# Side-chain swaps in an antibody Fv against a DUF4314 domain-containing protein

The antibody covered a surface of the DUF4314 domain-containing protein made mostly of loops and short strands, where exposed hydrophobic side chains lay beside charged ones. All structures and binding changes described here were computed, not measured.

Target: MKPISKERLAHLRKQYPAGARVQLLWMDDMQAPPTGTKGTVWGVDDTGSIMVQWDNGSSLNVVYGIDSCKVIDEKSREEA

Starting Fv: VH: QVQLVQSGAEVKKPGSSVKVSCKASGGTFSNSGVSWVRQAPGQGLEWMGGILTLSRTTNYAQKFQGRVTITADESTSTAYMELSSLRSEDTAVYYCARPDIFTEEISVIWGQGTMVTVSS VL: DIQMTQSPSTLSASVGDRVTITCRASRDIYESLAWYQQKPGKAPKLLIYLADDLKSGVPSRFSGSGSGTEFTLTISSLQPDDFATYYCQQFGSMIDWTFGGGTKVEIK

Structure prediction before any mutation:
């Protein structure tokens, strides 16, 4: 993997600010939450990994270039 | 942009094996999973298994466990599916399929399909 | 393995009809369901993912609904291009897929 550029890292941090709600589209990990799991971003680390607290309890990162998620406009969490 | 190009059609005898290749053209399939799906003539789609190309972790449908082997070669951007102990009911078009992770929606790229005919 | 039961297996309809296809999972798959369209001699085309998210470029007459174990695909007003076979698919991960048996939509 090439190191992430400073320009792309800045773009990711704007796209995925802390508190953003996301939905998992794809993750290359057998321990991944199910596709469609929702979570809350708490940051983007210096490697470009999007740090997410998933609603199912997982804390696996969304690794830029390997995994993917989308930002959603969810106002409230669904009841557990 | 990225295309999946599969190896050509094959005619095989019962009891033999077939190995179908799937090459990413115009890009790479590293950082992605590859699934294999077959479709017998006039029948529905049937998932056979897949591989996570980075970790090389495989998962196979129970029906094919023990007969199918899925591998990937990052240096050539090629995935392979090998099916052993072939029977006439294995006659089908075999597709490789790859999720595209660089979109904000789920997207799947399909190969053109490979016809495998099993006959005596 | 998860079983996906799709109905009907064949459906005859006219242009302009409202068409509904159903899919049932053998266990809770949450929203992890996709709908594909396939025409003869071609690979399947993804229409809807995560039960109700329409792929970009897919006409708005297509819609999906459901969660858990029961899902539907609806074509609000059938067009000539829509005569095809439709498949539901559960996708728990990149490498955990199951297809339904398919629904062939034929011209009446």
């Amino acid at each position: 993997m090439k190191p992430i550029s400073k320009e792309r890292l800045a773009h990711l941090r704007k796209q995925y600010p802390a508190g953003a709600r996301v939905q998992l589209l794809w993750m290359d990990d057998m321990q991944a939450p199910p596709t469609g799991t929702k979570g809350t971003v708490w940051g983007v680390d210096d490697t470009g990994s999007i740090m997410v607290q998933w609603d199912n309890g997982s804390s696996l990162n969304v690794v830029y270039g390997i995994d993917s998620c989308k930002v959603i406009d969810e106002k409230s969490r669904e009841e557990a | 942009q990225v295309q999946l190009v599969q190896s050509g059609a094959e005619v095989k005898k019962p009891g033999s094996s077939v190995k179908v290749s799937c090459k990413a053209s115009g890009g790479t399939f590293s950082n992605s999973g590859v699934s294999w799906v077959r479709q017998a003539p006039g029948q529905g789609l049937e998932w056979m298994g897949g591989i996570l190309t980075l970790s090389r972790t495989t998962n196979y449908a129970q029906k094919f466990q023990g007969r199918v082997t899925i591998t990937a070669d990052e240096s050539t951007s090629t995935a392979y599916m090998e099916l052993s102990s072939l029977r006439s009911e294995d006659t089908a078009v075999y597709y490789c399929a790859r999720p595209d992770i660089f979109t904000e929606e789920i997207s799947v790229i399909w190969g053109q399909g490979t016809m495998v005919t099993v006959s005596s | 393995d998860i079983q996906m039961t799709q109905s009907p297996s064949t459906l005859s309809a006219s242009v302009g009809d409202r068409v509904t296809i159903t899919c049932r999972a053998s266990r809770d798959i949450y929203e992890s369901l996709a709908w594909y369209q396939q025409k003869p001699g071609k690979a399947p085309k993804l229409l809807i993912y995560l039960a109700d998210d329409l792929k970009s470029g897919v006409p708005s007459r297509f819609s999906g609904s459901g969660s858990g174990t029961e899902f539907t695909l609806t074509i609000s007003s059938l067009q000539p291009d829509d005569f095809a076979t439709y498949y539901c698919q559960q996708f728990g991960s990149m490498i955990d897929w199951t297809f339904g048996g398919g629904t062939k939509v034929e011209i009446k």

Numbering is sequential along each chain. Antibody residues are labelled heavy or light, and all others belong to the target.

## Heavy Arg31, Thr52 and Thr55

Arginine in place of heavy Asn31, with threonine in place of both heavy Leu52 and heavy Ser55, was predicted to be beneficial and became the running best. Heavy Thr52 kept only Asp28 of leucine's contacts with Asp28, Asp29 and Met30, and the other new side chains made little or no contact. New hydrogen bonds, from heavy Ser32 to the Ile66 backbone and from the heavy Thr53 backbone to Asp28, may explain the gain.

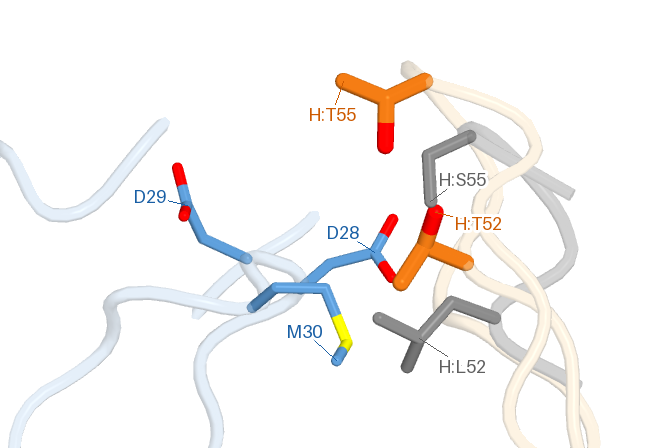
Heavy Thr52 and Thr55 near target Asp28, Asp29 and Met30, with old side chains gray, new ones orange and target residues blue. Dashes in these pictures mark polar contacts in a single prediction; only those that persist from model to model count as bonds in the text.

## Heavy Phe54 and light Leu94

Phenylalanine in place of heavy Leu54 and leucine in place of light Met94 were predicted to be neutral and were not kept. The ring added packing against Met1 and Asp28, and Asp28 gained hydrogen bonds. Losses at Ile66, Trp26 and Pro34 may have offset this.

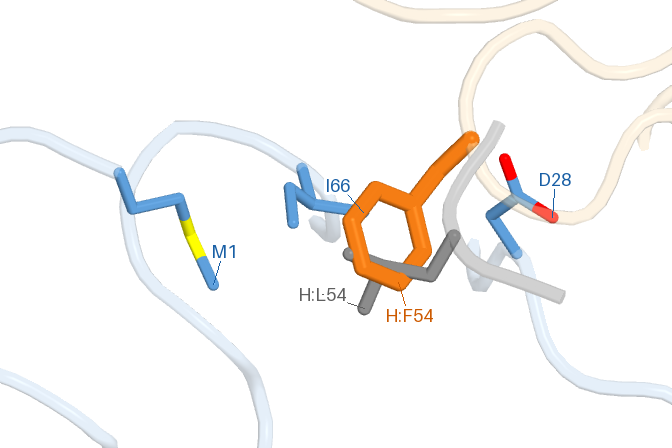
Heavy Phe54 with target Met1, Asp28 and Ile66.

## Light Pro50 and Leu91

A strongly deleterious effect was predicted for proline in place of light Leu50 with leucine in place of light Phe91. No reliable complex emerged. Both original residues had rested against Thr35, and proline may also have distorted its loop.

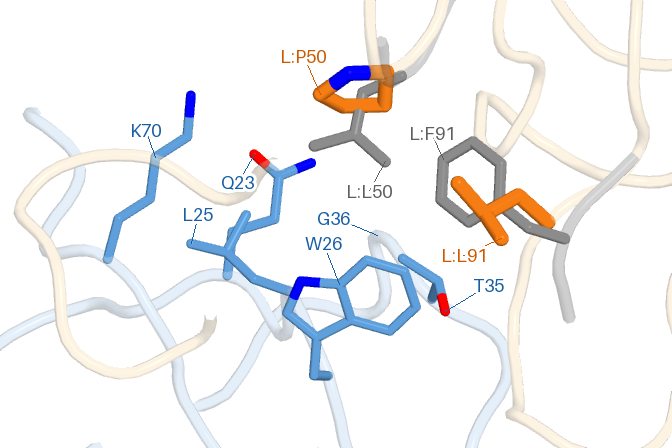
Light Pro50 and Leu91 overlaid on the earlier pose, around target Thr35 and Gly36.

## Heavy Ala53, Arg54 and Ser57, light His91

The next design put alanine in place of heavy Thr53, arginine in place of heavy Leu54, serine in place of heavy Thr57 and histidine in place of light Phe91. Predicted to be beneficial, it became the running best. Heavy Arg54 traded leucine's packing on Ile66 for a salt bridge with Asp29, suiting this acidic loop. Light His91 still lay against Thr35 and added a hydrogen bond to it through its backbone. The other two swaps preserved their contacts, and no single contribution was isolated.

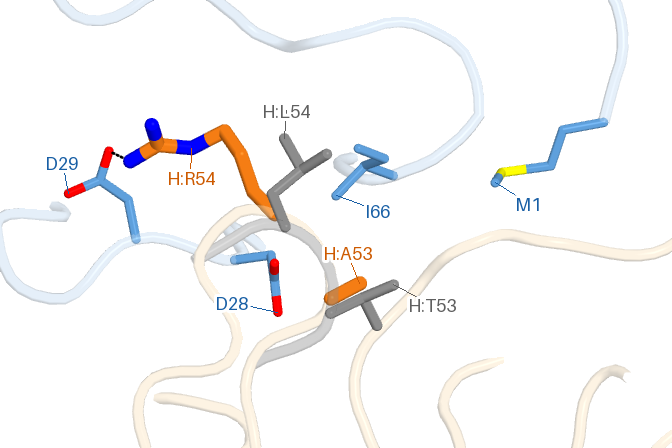
Heavy Arg54 and Ala53 near target Asp28, Asp29 and Ile66.

## Heavy Tyr33 and Tyr106, light Asn32 and Asp95

Tyrosine in place of both heavy Gly33 and heavy Ile106, asparagine in place of light Ser32 and aspartate in place of light Ile95 were together predicted to be strongly deleterious. The binding mode became uncertain. Possible causes included crowding near Asp28, loss of serine's hydrogen bond to the Thr35 backbone, and a charge where isoleucine had met Met30.

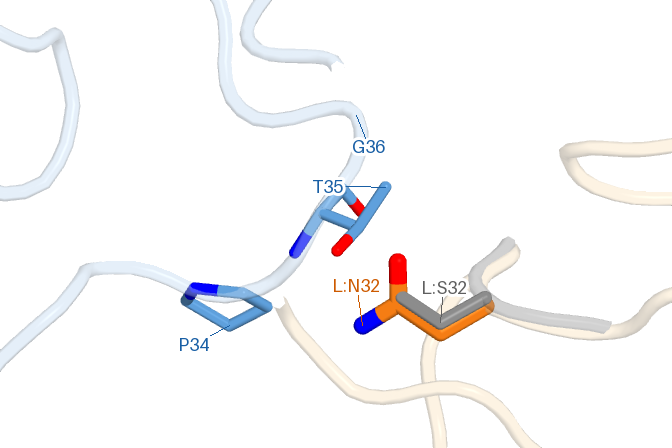
Light Asn32 overlaid on the earlier pose, beside target Pro34, Thr35 and Gly36.

## Heavy Asn32, Leu52 and Tyr106, light Leu92

With asparagine in place of heavy Ser32, leucine in place of heavy Thr52, tyrosine in place of heavy Ile106 and leucine in place of light Gly92, the predicted effect was beneficial, giving a new running best. Heavy Leu52 regained Asp29 and Met30, while heavy Tyr106 covered Leu25 and Trp26 and also reached Thr35. Light Leu92 added a hydrogen bond between its backbone and that of Thr35, and heavy Asn32 stayed peripheral. Broader packing plausibly helped, and tyrosine alone seemed unlikely to explain the preceding result.

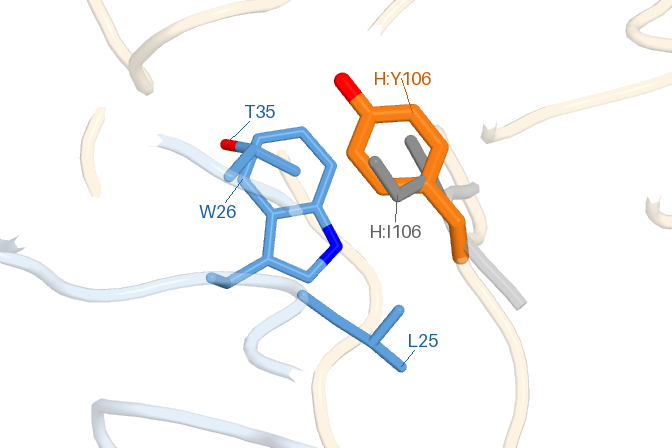
Heavy Tyr106 with target Leu25, Trp26 and Thr35.

## Heavy Thr57, light Lys49 and Met92

Threonine in place of heavy Ser57, lysine in place of light Tyr49 and methionine in place of light Leu92 were predicted to be highly deleterious. The Met30 contact persisted and methionine reached Pro34, but light Leu50 lost Gln23 and Gly36. Tyrosine had grazed Leu25 and Lys70, whereas lysine made no lasting contact, perhaps repelled by Lys70.

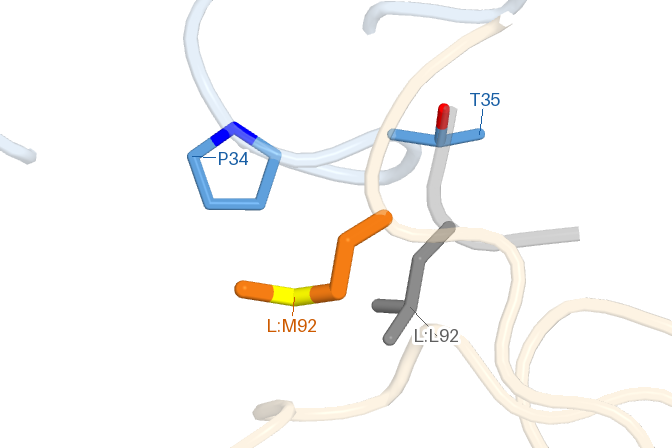
Light Met92 with target Pro34 and Thr35.

## Heavy Thr57 and light Ala94

Pairing threonine in place of heavy Ser57 with alanine in place of light Met94 was predicted to be beneficial, and this became the running best. Threonine again met Met30, suggesting that the preceding penalty came from the light-chain swaps. Alanine kept Trp26 but gave up Met27 and Asp28. Light Ile95 recovered Met30 and heavy Ile101 reached Ser68, so the smaller side chain may have let neighbors settle closer.

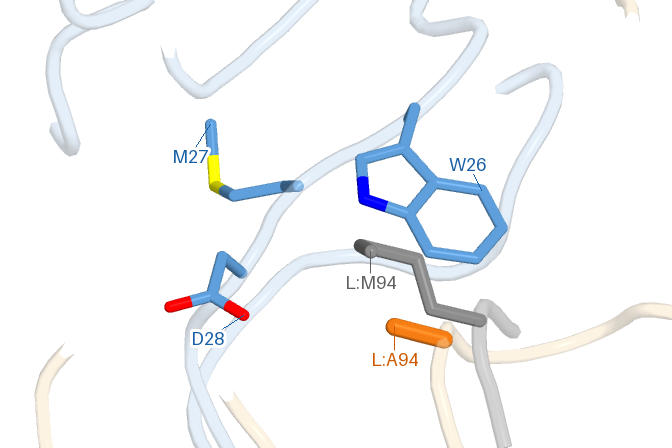
Light Ala94 near target Trp26, Met27 and Asp28.

## Light Ser50 and Asn95

Serine in place of light Leu50 and asparagine in place of light Ile95 were predicted to be severely deleterious, leaving no dependable pose. Small polar groups probably could not replace leucine's packing against Gln23, Thr35 and Gly36, or isoleucine's against Met30.

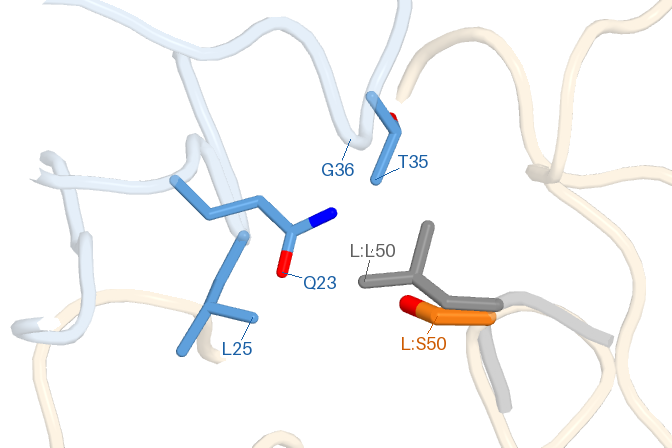
Light Ser50 overlaid on the earlier pose, near target Gln23, Leu25, Thr35 and Gly36.

## Heavy Trp32 and Ile33, light Val32 and Asn93

This design had tryptophan in place of heavy Asn32, isoleucine in place of heavy Gly33, valine in place of light Ser32 and asparagine in place of light Ser93. The prediction was strongly deleterious. The antibody shifted to a different pose, with heavy Ile33 and light Asn93 against Trp42 and light Val32 against Arg13. Added bulk near Asp28, or loss of the serine hydroxyl that bonded to Thr35, may have disfavored the original site.

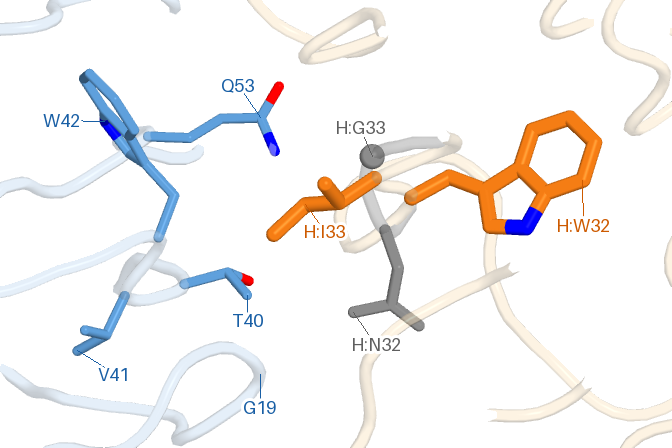
Heavy Ile33 and Trp32 near target Trp42 and Gln53, with the old binder overlaid on the new pose.

## Heavy Leu54, Ile57 and Ile106, light Glu94

Leucine in place of heavy Arg54, isoleucine in place of both heavy Thr57 and heavy Tyr106, and glutamate in place of light Ala94 were predicted to be highly deleterious. The antibody could not be placed with confidence. Removing arginine's salt bridges to Asp28 and Asp29 while adding an acid near Trp26 probably mismatched this acidic region.

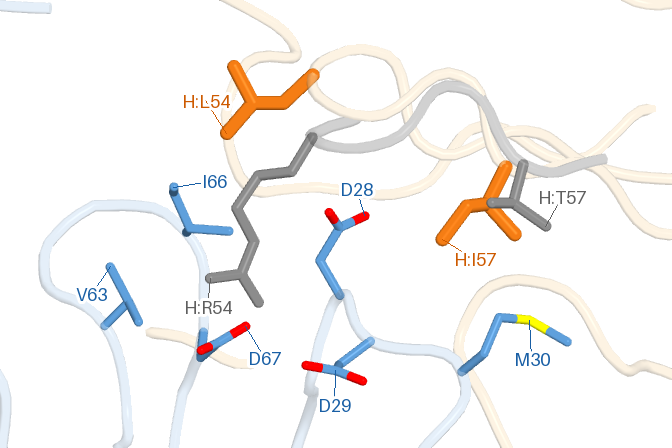
Heavy Leu54 and Ile57 overlaid on the earlier pose, near target Asp28, Asp29, Met30 and Ile66.

## Heavy Leu99 and Ile102

For leucine in place of heavy Pro99 and isoleucine in place of heavy Phe102, the predicted effect was strongly deleterious. Leucine still met Trp26, but heavy Tyr106 and light Trp97 no longer did, and isoleucine lost phenylalanine's contact with Gly65. Proline may have held the loop in shape, and a flat ring may fit better over glycine.

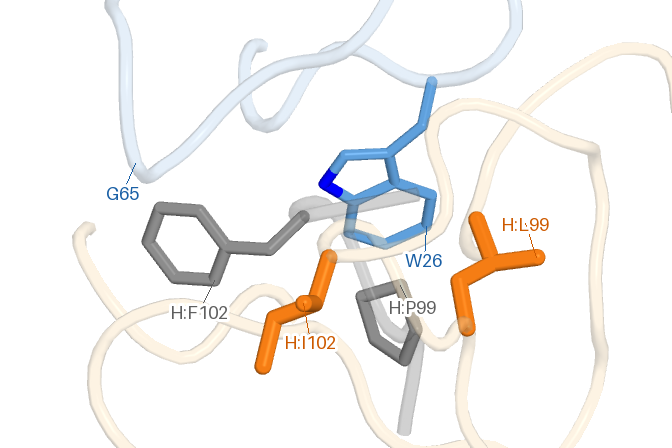
Heavy Leu99 and Ile102 with target Trp26 and Gly65.

## Light Ile49, Tyr93 and Pro94

Isoleucine in place of light Tyr49, tyrosine in place of light Ser93 and proline in place of light Ala94 were predicted to be severely deleterious. Isoleucine still grazed Leu25, tyrosine gained Pro34 and proline kept Trp26. Light Trp97 lost Trp26 and heavy Phe102 lost Gly65, though these changes hardly explained so large a penalty.

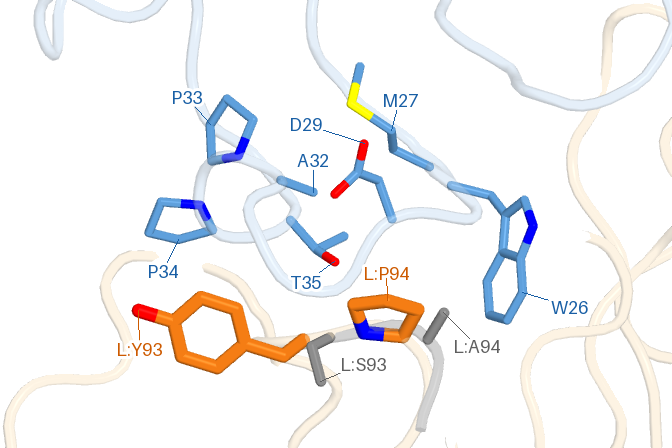
Light Pro94 and Tyr93 near target Trp26, Pro34 and Thr35.

## Heavy Thr53 and Leu54, light Ala32

Threonine in place of heavy Ala53, leucine in place of heavy Arg54 and alanine in place of light Ser32 were predicted to be deleterious. Both heavy-chain backbone bonds to Asp28 survived. However, the salt bridges to Asp28 and Asp29 and serine's hydrogen bond to Thr35 disappeared, and either loss could have mattered.

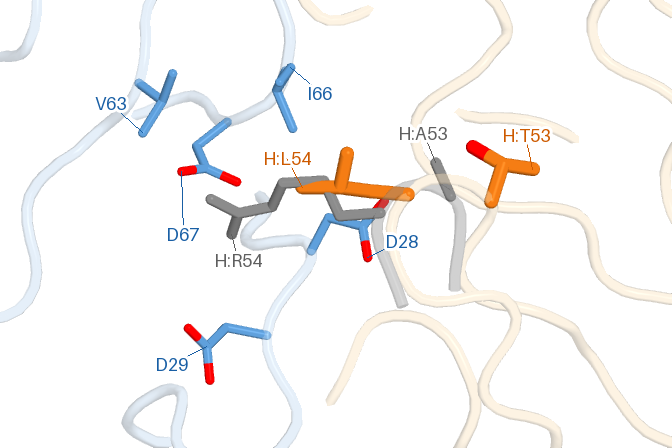
Heavy Leu54 and Thr53 near target Asp28, Asp29 and Ile66.

## Heavy Asp32, light Arg30, Ser53 and Tyr97

A design with aspartate in place of heavy Asn32, arginine in place of light Tyr30, serine in place of light Asp53 and tyrosine in place of light Trp97 was predicted to be strongly deleterious. Light Arg30 and light Tyr97 retained Pro34 and Trp26, respectively, while heavy Asp32 made no stable contact. Serine could not maintain the salt bridge with Lys70, a plausible part of the cost.

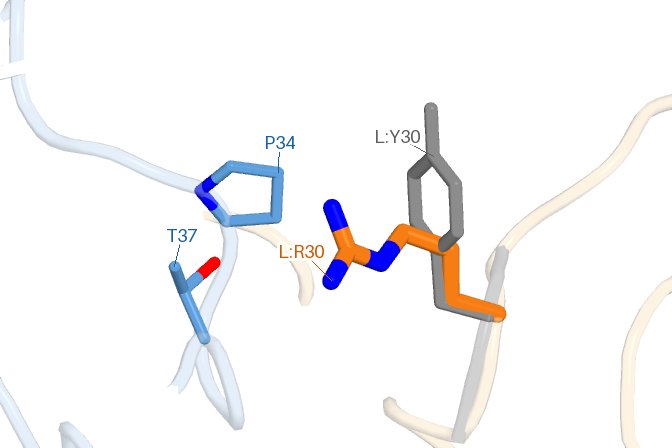
Light Arg30 with target Pro34 and Thr37.

## The overall best design

The design that added heavy Thr57 and light Ala94 remained the best. It was predicted to bind far better than the start, with a confidently modelled interface. It also carried heavy Arg31, Asn32, Ala53, Arg54, Thr55 and Tyr106 and light His91 and Leu92, with heavy Leu52 restored.

Final Fv: VH: QVQLVQSGAEVKKPGSSVKVSCKASGGTFSRNGVSWVRQAPGQGLEWMGGILARTRTTNYAQKFQGRVTITADESTSTAYMELSSLRSEDTAVYYCARPDIFTEEYSVIWGQGTMVTVSS VL: DIQMTQSPSTLSASVGDRVTITCRASRDIYESLAWYQQKPGKAPKLLIYLADDLKSGVPSRFSGSGSGTEFTLTISSLQPDDFATYYCQQHLSAIDWTFGGGTKVEIK

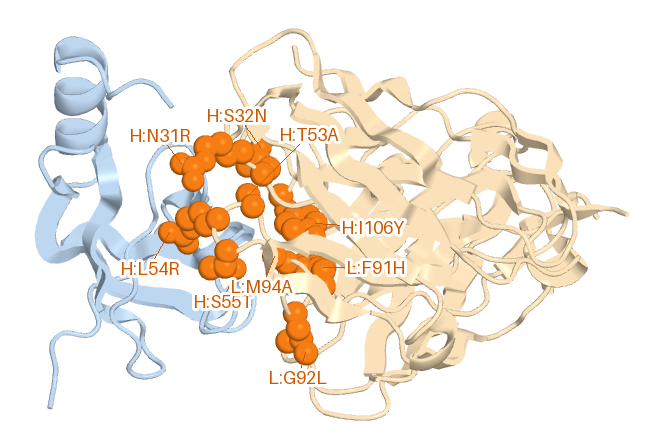
The final complex, with the target pale blue, the binder pale orange and side chains that differ from the start as orange spheres.

## What the predictions favored

The predictions favored hydrophobic enclosure of Trp26 by heavy Pro99, Ile101 and Tyr106 and light Trp97, with a small side chain at light 94. The acidic Asp28 and Asp29 suited arginine at heavy 54 and backbone hydrogen bonds from that loop, while Met30 suited aliphatic packing from heavy Leu52 and light Ile95. Thr35 was held by the hydroxyl of light Ser32, the backbone at light 91 and 92, and the side chain of light Leu50. At the edges, light Asp53 paired with Lys70 and heavy Phe102 covered Gly65.

The predictions disfavored designs with bulk at heavy 33, polar residues at light 95, an acid at light 94, or replacements for heavy Pro99 or light Ser32, Tyr49, Leu50 or Asp53. Because swaps always came in groups, these preferences for individual positions remained inferences.